The surface covered by the binder ran along an exposed β-strand near the start of the target and over a neighbouring loop bearing acidic and aromatic side chains. The target was a DUF6385 domain-containing protein from Actinomycetes, possibly a single domain of it, and the binder was a 73-residue minibinder. All structures and effects described here are model predictions, untested by experiment.

Target sequence: MRESHTAILERRNALDHDHLTEPFECAWASEATFYVYPTGPGPAVRLRAECSADGQRWVPHGADTEVAADGSGARLPLSHFDGWLRLRLSRSDDSATTVAYDVYLTLKE

Starting binder sequence: GVYYFPYGIIVEEDPSGNVMYEPDYAEIDDPDSGLSDAERRERYREARRRLSQHYREVREEFLRLRALRRAAQ

The predicted pose of the binder on its target:
Amino acid sequence: MRESHTAILERRNALDHDHLTEPFECAWASEATFYVYPTGPGPAVRLRAECSADGQRWVPHGADTEVAADGSGARLPLSHFDGWLRLRLSRSDDSATTVAYDVYLTLKE
Amino acid sequence: GVYYFPYGIIVEEDPSGNVMYEPDYAEIDDPDSGLSDAERRERYREARRRLSQHYREVREEFLRLRALRRAAQ
């Protein structure tokens, strides 16, 4: 059975400004999923995947979702990607909070 | 278990068999490093870049070593 192996892209990021994860080379993978977990309830966070053919110039993948304010976390599965992926994370507001976010990327061959 | 690989990458396998990959931040977090906050942030970015660049290679080596350990038990 295919095992789930996961890269930790962000650990306890407060998202005090819009954030882009570091480009991740994915050409070898057939499946990709971003997981984002808040440490608790907080502002909603919009998640937008971006893809790139060369790792330098980026376009929207088209997939997006939201980490809900209730702290439940989000799963963003992706199909139809090629060489490179990254995740753009944007908080719905900039009010003070103690919430931080973990970002994981699971890739399968 | 916790395993240290080249490129400053740590691989952790929990008792349930989940495998996680992340940068080894120990040198960056060392208080004796003398890094400014800006320098430390750039080092974190570079460490995450190395994870992205070498993830597949490290994963393949981890799987190879795990198979050898299991065969020896």
């Amino acid at each position: 059975m295919r095992e789930s192996h996961t890269a930790i892209l962000e650990r306890r990021n407060a998202l005090d400004h819009d954030h882009l994860t570091e480009p991740f080379e994915c050409a070898w993978a057939s499946e990709a999923t971003f997981y984002v977990y808040p440490t608790g309830p907080g502002p909603a966070v919009r998640l937008r995947a971006e893809c790139s053919a060369d790792g330098q110039r980026w376009v929207p993948h088209g997939a997006d979702t939201e980490v809900a304010a209730d702290g439940s976390g989000a799963r963003l599965p992706l199909s139809h990607f090629d060489g490179w992926l990254r995740l753009r994370l944007s908080r719905s507001d900039d009010s003070a909070t103690t919430v931080a976010y973990d970002v994981y990327l699971t890739l399968k061959e | 278990g916790v395993y240290y690989f080249p490129y400053g990458i740590i691989v952790e396998e929990d008792p349930s068999g989940n495998v996680m990959y992340e940068p080894d931040y120990a040198e960056i977090d060392d208080p004796d490093s003398g890094l400014s906050d800006a320098e430390r942030r750039e080092r974190y970015r570079e460490a995450r870049r190395r994870l992205s660049q070498h993830y597949r290679e490290v994963r393949e080596e981890f799987l190879r070593l795990r198979a050898l350990r299991r065969a020896a038990q």

At the outset, the binder's third strand paired with the target strand through backbone hydrogen bonds from Val19 and Tyr21 to target Thr6 and Ile8. The binder's helix lay alongside, reaching target His5, Phe24, Trp28 and several glutamates. Each candidate was made from, and compared with, the working design, meaning the best design so far.

The first candidate combined Tyr21→Ser in the pairing strand with Arg59→Asn in the helix. Our model suggested that the pair greatly hindered recognition of the target. Both original side chains had rested against target His5, with Tyr21 also hydrogen-bonding to it, and the mutant could not be placed reliably. Shorter replacements may have left the histidine uncovered, though their effects could not be separated.

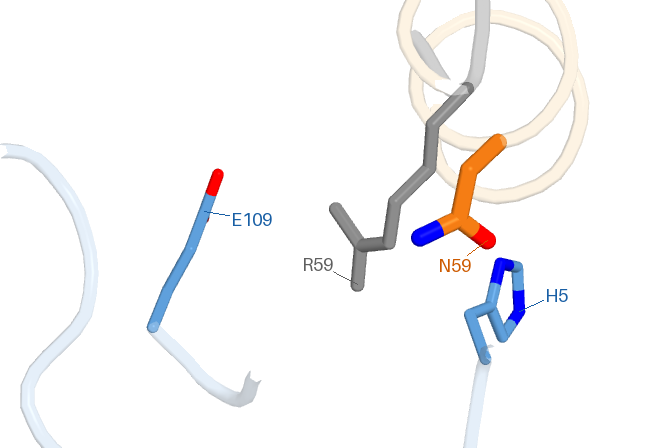
Arg59→Asn laid onto the earlier pose, with the old side chain gray, the new one orange, and target His5 and Glu109 blue. Here and below, any dashes link polar atoms that lie close in one sampled model; a bond that most other predictions lack is treated as absent in the text.

Under Pro23→Leu, in the binder's pairing strand, predicted binding was better. The proline had only grazed target Ile8 and the leucine made no lasting contact, but binder Asp29 gained a salt bridge to target Arg11. Removing proline's backbone constraint may have let the following loop settle. The mutation was kept.

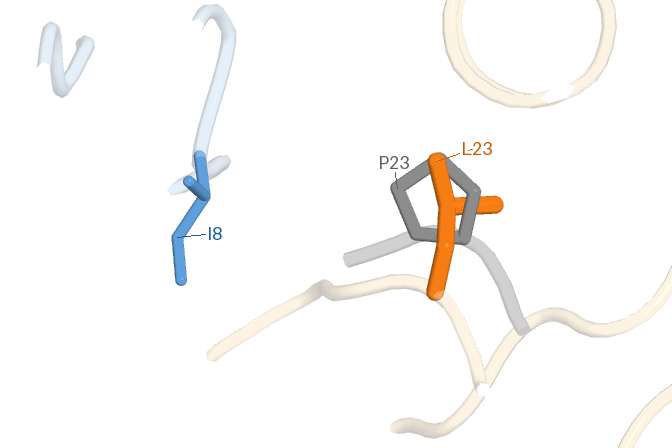
Binder Pro23→Leu beside target Ile8.

The Arg66→Tyr change, late in the helix, was predicted to hurt binding badly. Arginine had formed a salt bridge with target Glu3, which a neutral tyrosine cannot reproduce, and no dependable binding arrangement emerged. That charge pair probably anchored this end of the helix.

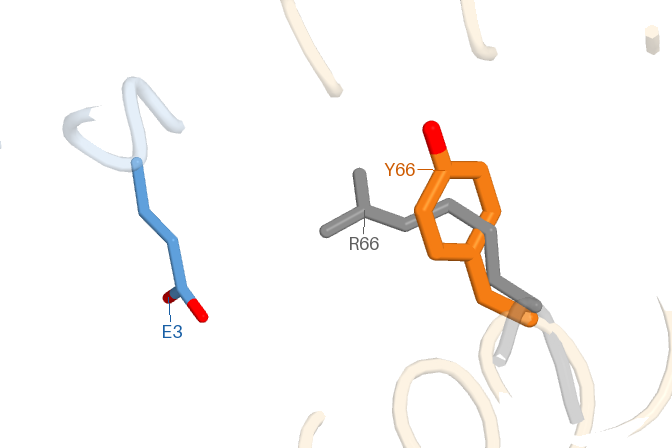
Arg66→Tyr beside target Glu3.

Our model suggested that Leu51→Met, in the helix, enhanced recognition. Leucine had skimmed target Ala7, Ile8 and Phe24, whereas methionine settled against Ala7, perhaps because an unbranched chain could reach it more easily. Binder Tyr25 took over from binder Met20 and Glu22 against target Ile8, and binder Tyr44 met target Arg11 and Arg12. This became the working design.

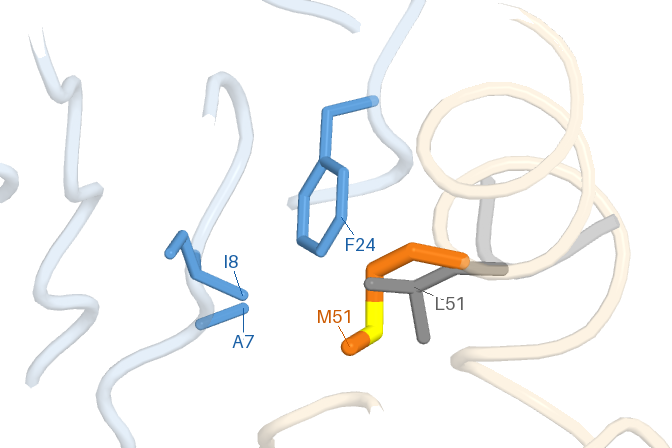
Leu51→Met among target Ala7, Ile8 and Phe24.

Under Tyr25→Phe, in the loop after the pairing strand, computed binding was essentially unaffected. Either ring lay against target Ile8 and Arg11, suggesting that the hydroxyl contributed little. The working design retained tyrosine.

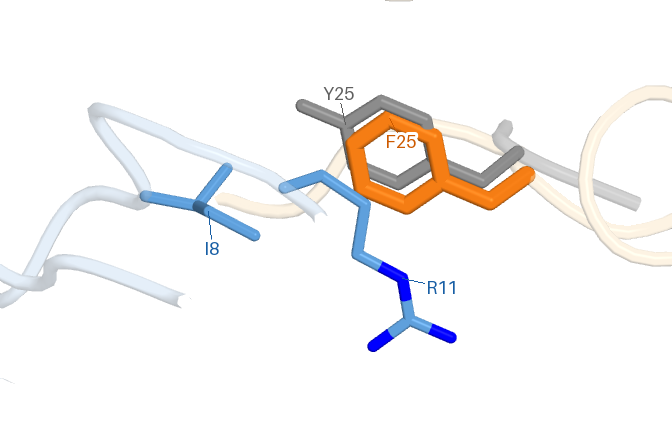
Tyr25→Phe with target Ile8 and Arg11.

The Tyr55→Phe change in the helix was predicted to be about neutral for binding. Tyrosine had touched target Phe24, and phenylalanine added target Ala7 and Trp28. Losses elsewhere, including binder Phe62 against target His5, may have offset this broader packing. The mutation was not adopted.

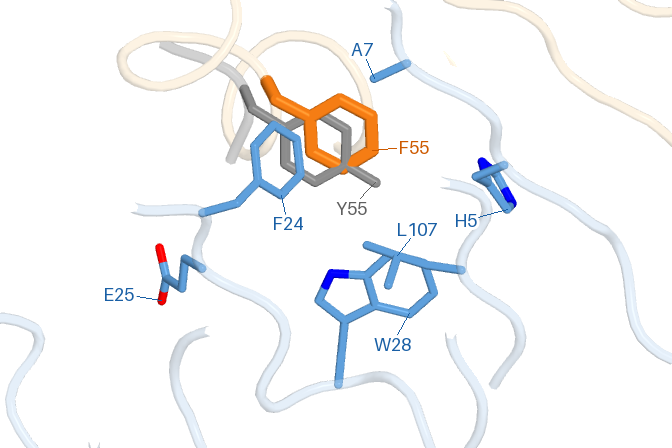
Tyr55→Phe near target Ala7, Phe24 and Trp28.

Our model suggested that Tyr25→Phe together with the helix mutation Tyr44→Phe did not appreciably affect recognition. Both rings stayed against target Arg11, although position 25 let go of target Ile8 and position 44 of target Arg12. Aromatic faces suit arginine side chains, and the hydroxyls appeared dispensable. Both tyrosines remained in the working design.

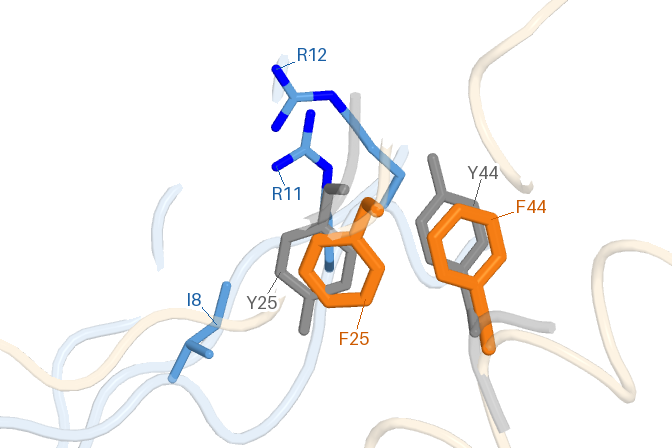
Tyr25→Phe and Tyr44→Phe with target Ile8, Arg11 and Arg12.

Under Tyr44→Leu plus Tyr55→Trp, modelled binding was worse. Leucine lost the contacts with target Arg11 and Arg12, while tryptophan spread beyond target Phe24 onto Ala7, Trp28 and Leu107. Binder Asn18 also lost its hydrogen bonds to target Ser4 and Thr6. Either the missing ring at 44 or the extra bulk at 55 could have been responsible.

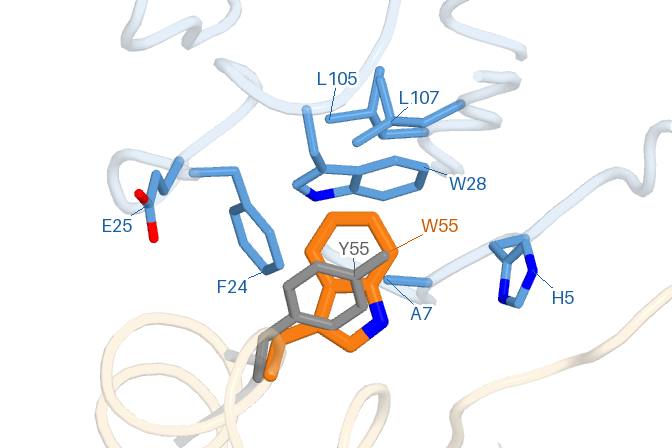
Tyr55→Trp near target Ala7, Phe24, Trp28 and Leu107.

The combination of Val19→Glu and Tyr44→Val was predicted to hurt binding severely. Binder Val19 had paired with the backbone of target Ser4 and Thr6 and leaned on His5, and the mutant had no reliable placement. Glutamate favors strands less than valine and may have been repelled by target Glu3, but the simultaneous loss of the ring at 44 left the cause uncertain.

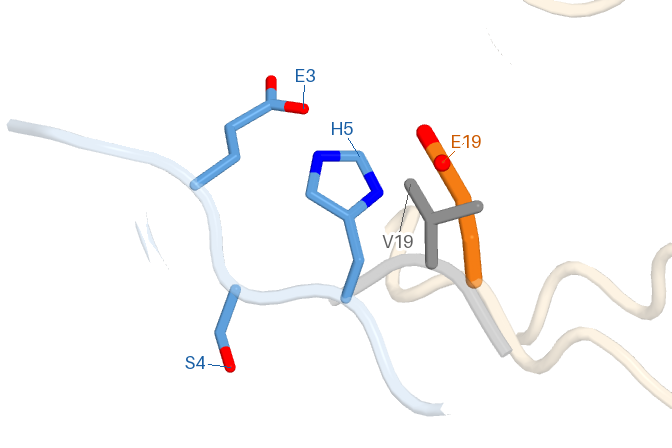
Val19→Glu beside target Glu3, Ser4 and His5.

Our model suggested that Arg59→Lys hindered recognition. Lysine preserved the charge and the contacts with target His5 and Trp28, although binder Phe62 slipped off His5. Arginine's flat guanidinium group may fit these rings better, so equal charge need not mean an equal substitute.

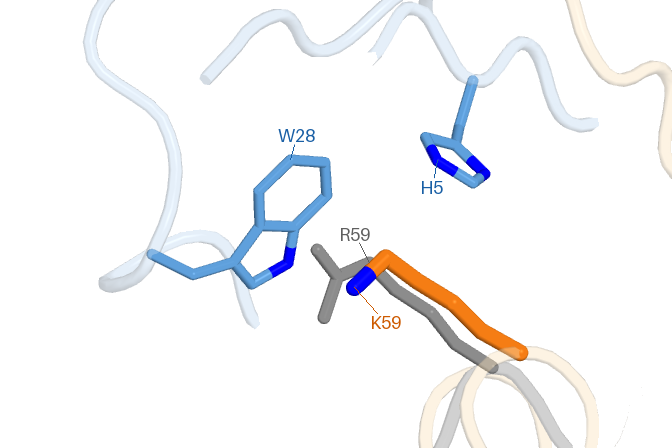
Arg59→Lys with target His5 and Trp28.

Under Asp14→Thr, in the second strand, plus Tyr55→Ala, predicted binding was better. Position 14 made no persistent target contact in either form, and alanine still reached target Phe24. Binder Ser52 gained a hydrogen bond to the backbone of target Pro23, and binder Met20 and Glu22 replaced Tyr25 on target Ile8, while binder Tyr44 left the target arginines. A smaller residue at 55 may have let the helix reseat, but neither mutation was tried alone. Both were carried forward.

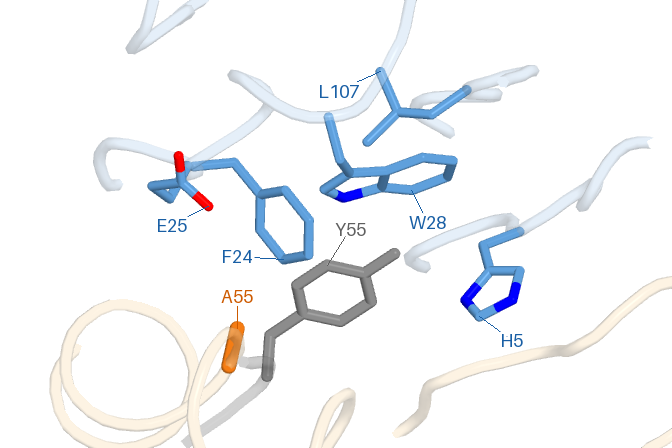
Tyr55→Ala near target His5, Phe24 and Trp28.

The Arg48→Ala change in the helix was predicted to help binding. It gave up a salt bridge to target Glu10, leaving only glancing contact with target Leu9, Glu10 and Glu22. Meanwhile, binder Tyr44 returned to target Arg11 and Arg12, and binder Tyr25 reclaimed target Ile8. Room for this aromatic packing may have been worth more than the charge pair. Alanine entered the working design.

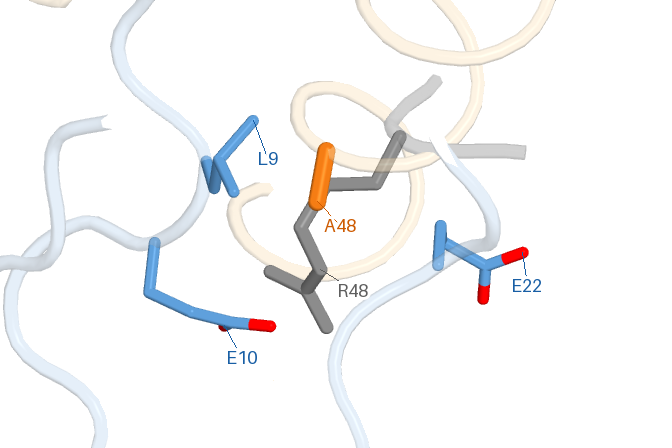
Arg48→Ala near target Leu9, Glu10 and Glu22.

Our model suggested that Ser52→Phe, a helical turn further along, strongly hindered recognition. Serine had touched target Glu22 and hydrogen-bonded to the backbone of target Pro23. Phenylalanine contacted both, plus target Leu9 and Phe24, but could not make that bond. Its bulk may also have shifted the helix, since binder Phe62 lost target His5.

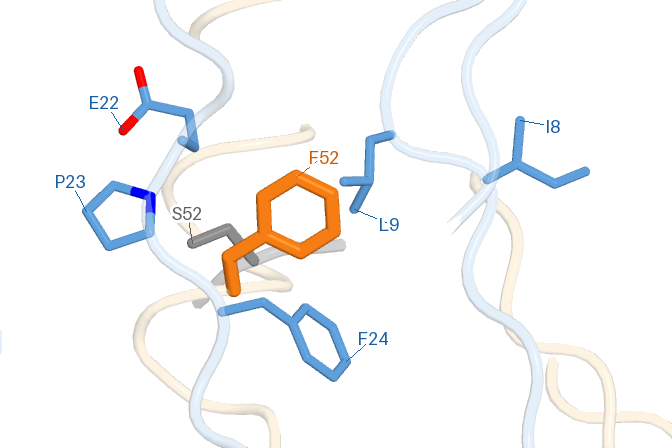
Ser52→Phe among target Leu9, Glu22, Pro23 and Phe24.

Under Tyr44→Asp, computed binding was far worse. The ring had lain against target Arg11 and Arg12, whereas aspartate held no stable contact despite its complementary charge. The site seemed to require the reach and broad face of an aromatic side chain.

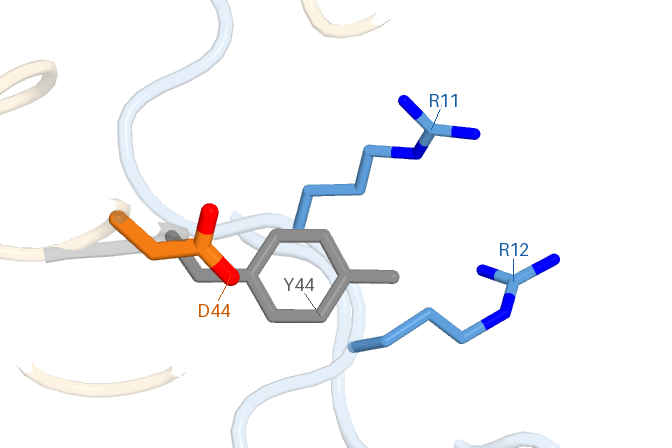
Tyr44→Asp with target Arg11 and Arg12.

The Ala55→Arg change was predicted to hurt binding greatly. In place of alanine's contact with target Phe24, arginine met target Trp28 and formed a salt bridge to target Glu3, with the binder sitting differently. A long, charged side chain was probably hard to accommodate on the original hydrophobic patch.

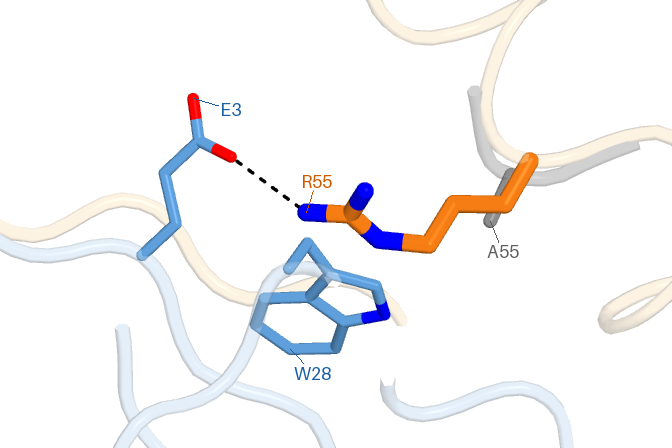
Ala55→Arg with target Glu3 and Trp28, the old binder laid onto the new pose.

Our model suggested that Tyr21→Phe with Tyr44→Leu sharply hindered recognition. No trustworthy arrangement of the complex was found. Phenylalanine lacked the hydroxyl available for bonding to target His5, and leucine removed the ring beside target Arg11 and Arg12. Either loss, or both, could have mattered.

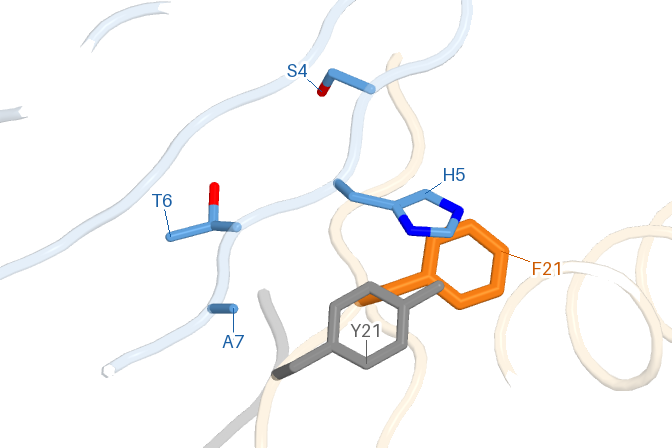
Tyr21→Phe alongside target Ser4, His5, Thr6 and Ala7.

Under Met20→Phe, in the pairing strand, predicted binding was roughly unchanged. Both side chains rested on target Thr6, so the ring apparently added little. Binder Asn18 lost its hydrogen bonds to target Ser4 and Thr6 without an evident net cost. Methionine stayed.

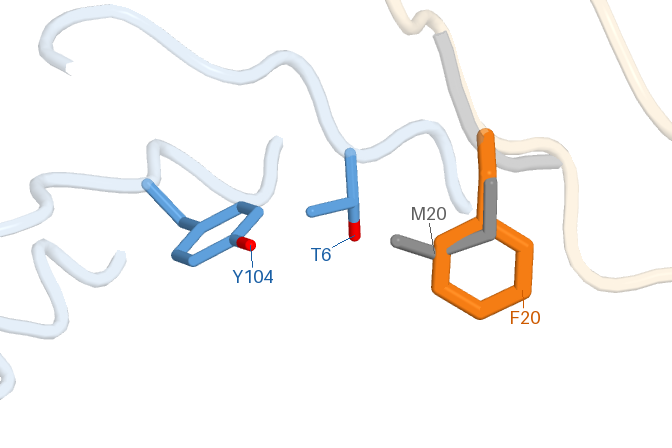
Met20→Phe near target Thr6 and Tyr104.

The Arg56→Met change in the helix was about neutral for modelled binding. Methionine still touched target Glu25 and added target Trp28, but the salt bridge to Glu25 disappeared, as did binder Ser52's bond to the target backbone. Hydrophobic packing may have balanced the polar losses. Arginine was retained.

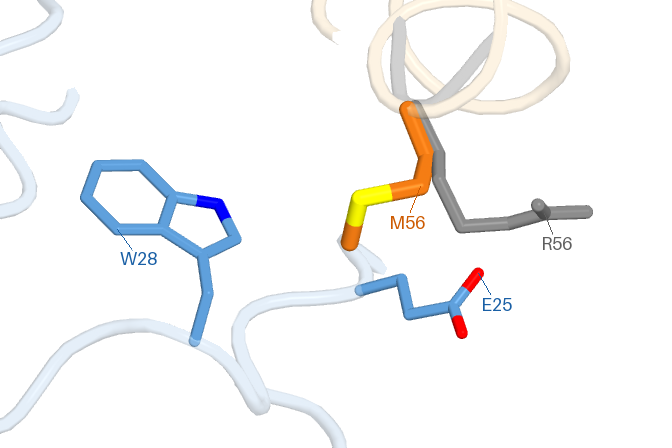
Arg56→Met with target Glu25 and Trp28.

Our model suggested that Ala48→Met hindered recognition. Methionine pressed against target Leu9 and Glu22, which alanine had only brushed, but binder Tyr25, Tyr44 and Met51 lost target Ile8, Arg12 and Ala7, respectively. As with arginine, a long side chain here seemed to make its own contacts at its neighbours' expense.

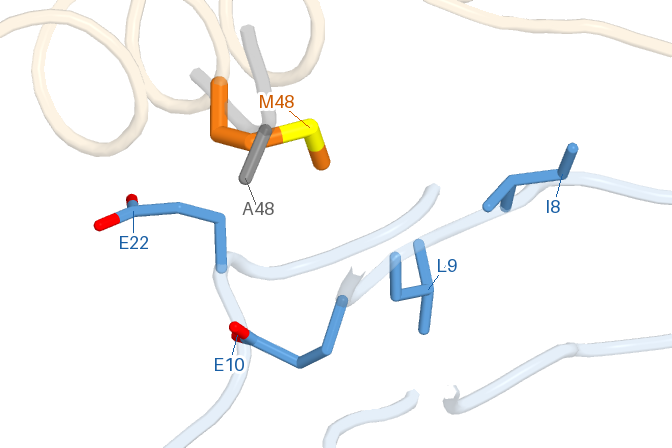
Ala48→Met near target Ile8, Leu9, Glu10 and Glu22.

The best design overall therefore carried Asp14→Thr, Pro23→Leu, Arg48→Ala, Leu51→Met and Tyr55→Ala. Its predicted binding was far better than that of the starting design, and its interface was modelled with confidence.

Final binder sequence: GVYYFPYGIIVEETPSGNVMYELDYAEIDDPDSGLSDAERRERYREAARRMSQHAREVREEFLRLRALRRAAQ

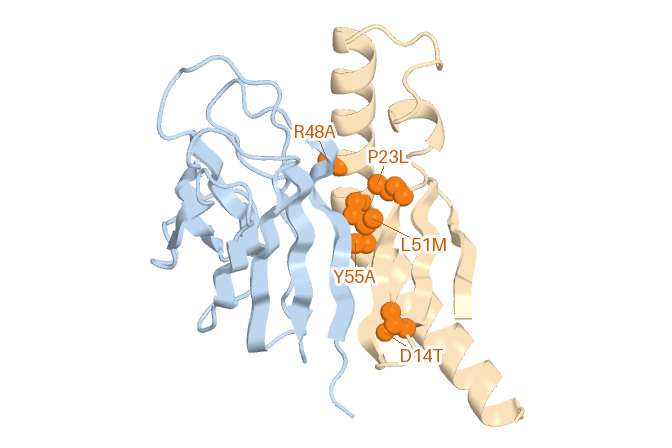
The final complex, with the target pale blue, the binder pale orange and the side chains that differ from the start as orange spheres.

Taken together, the predictions favored a binder whose residues 18 to 21 lay along the target strand from Ser4 to Ile8, followed by leucine rather than proline at binder position 23. Binder Val19, Tyr21, Arg59 and Phe62 surrounded target His5, with arginine preferred to lysine at 59, and binder Arg66 paired with target Glu3. Aromatic rings at binder positions 25 and 44, whether tyrosine or phenylalanine, suited target Arg11, which also formed a salt bridge with binder Asp29.

In the middle of the binder's helix, the predictions favored a flexible methionine at 51 against target Ala7, a small hydrogen-bonding serine at 52, and alanine at 48 and probably 55. Binder positions 20 and 56 tolerated the hydrophobic replacements tried. The changes to avoid were long side chains at 48, a bulky ring at 52, arginine at 55, loss of the ring at 44 and loss of the charge at 66. On this surface, extra contacts for one side chain often counted for less than preserving the fit of the others.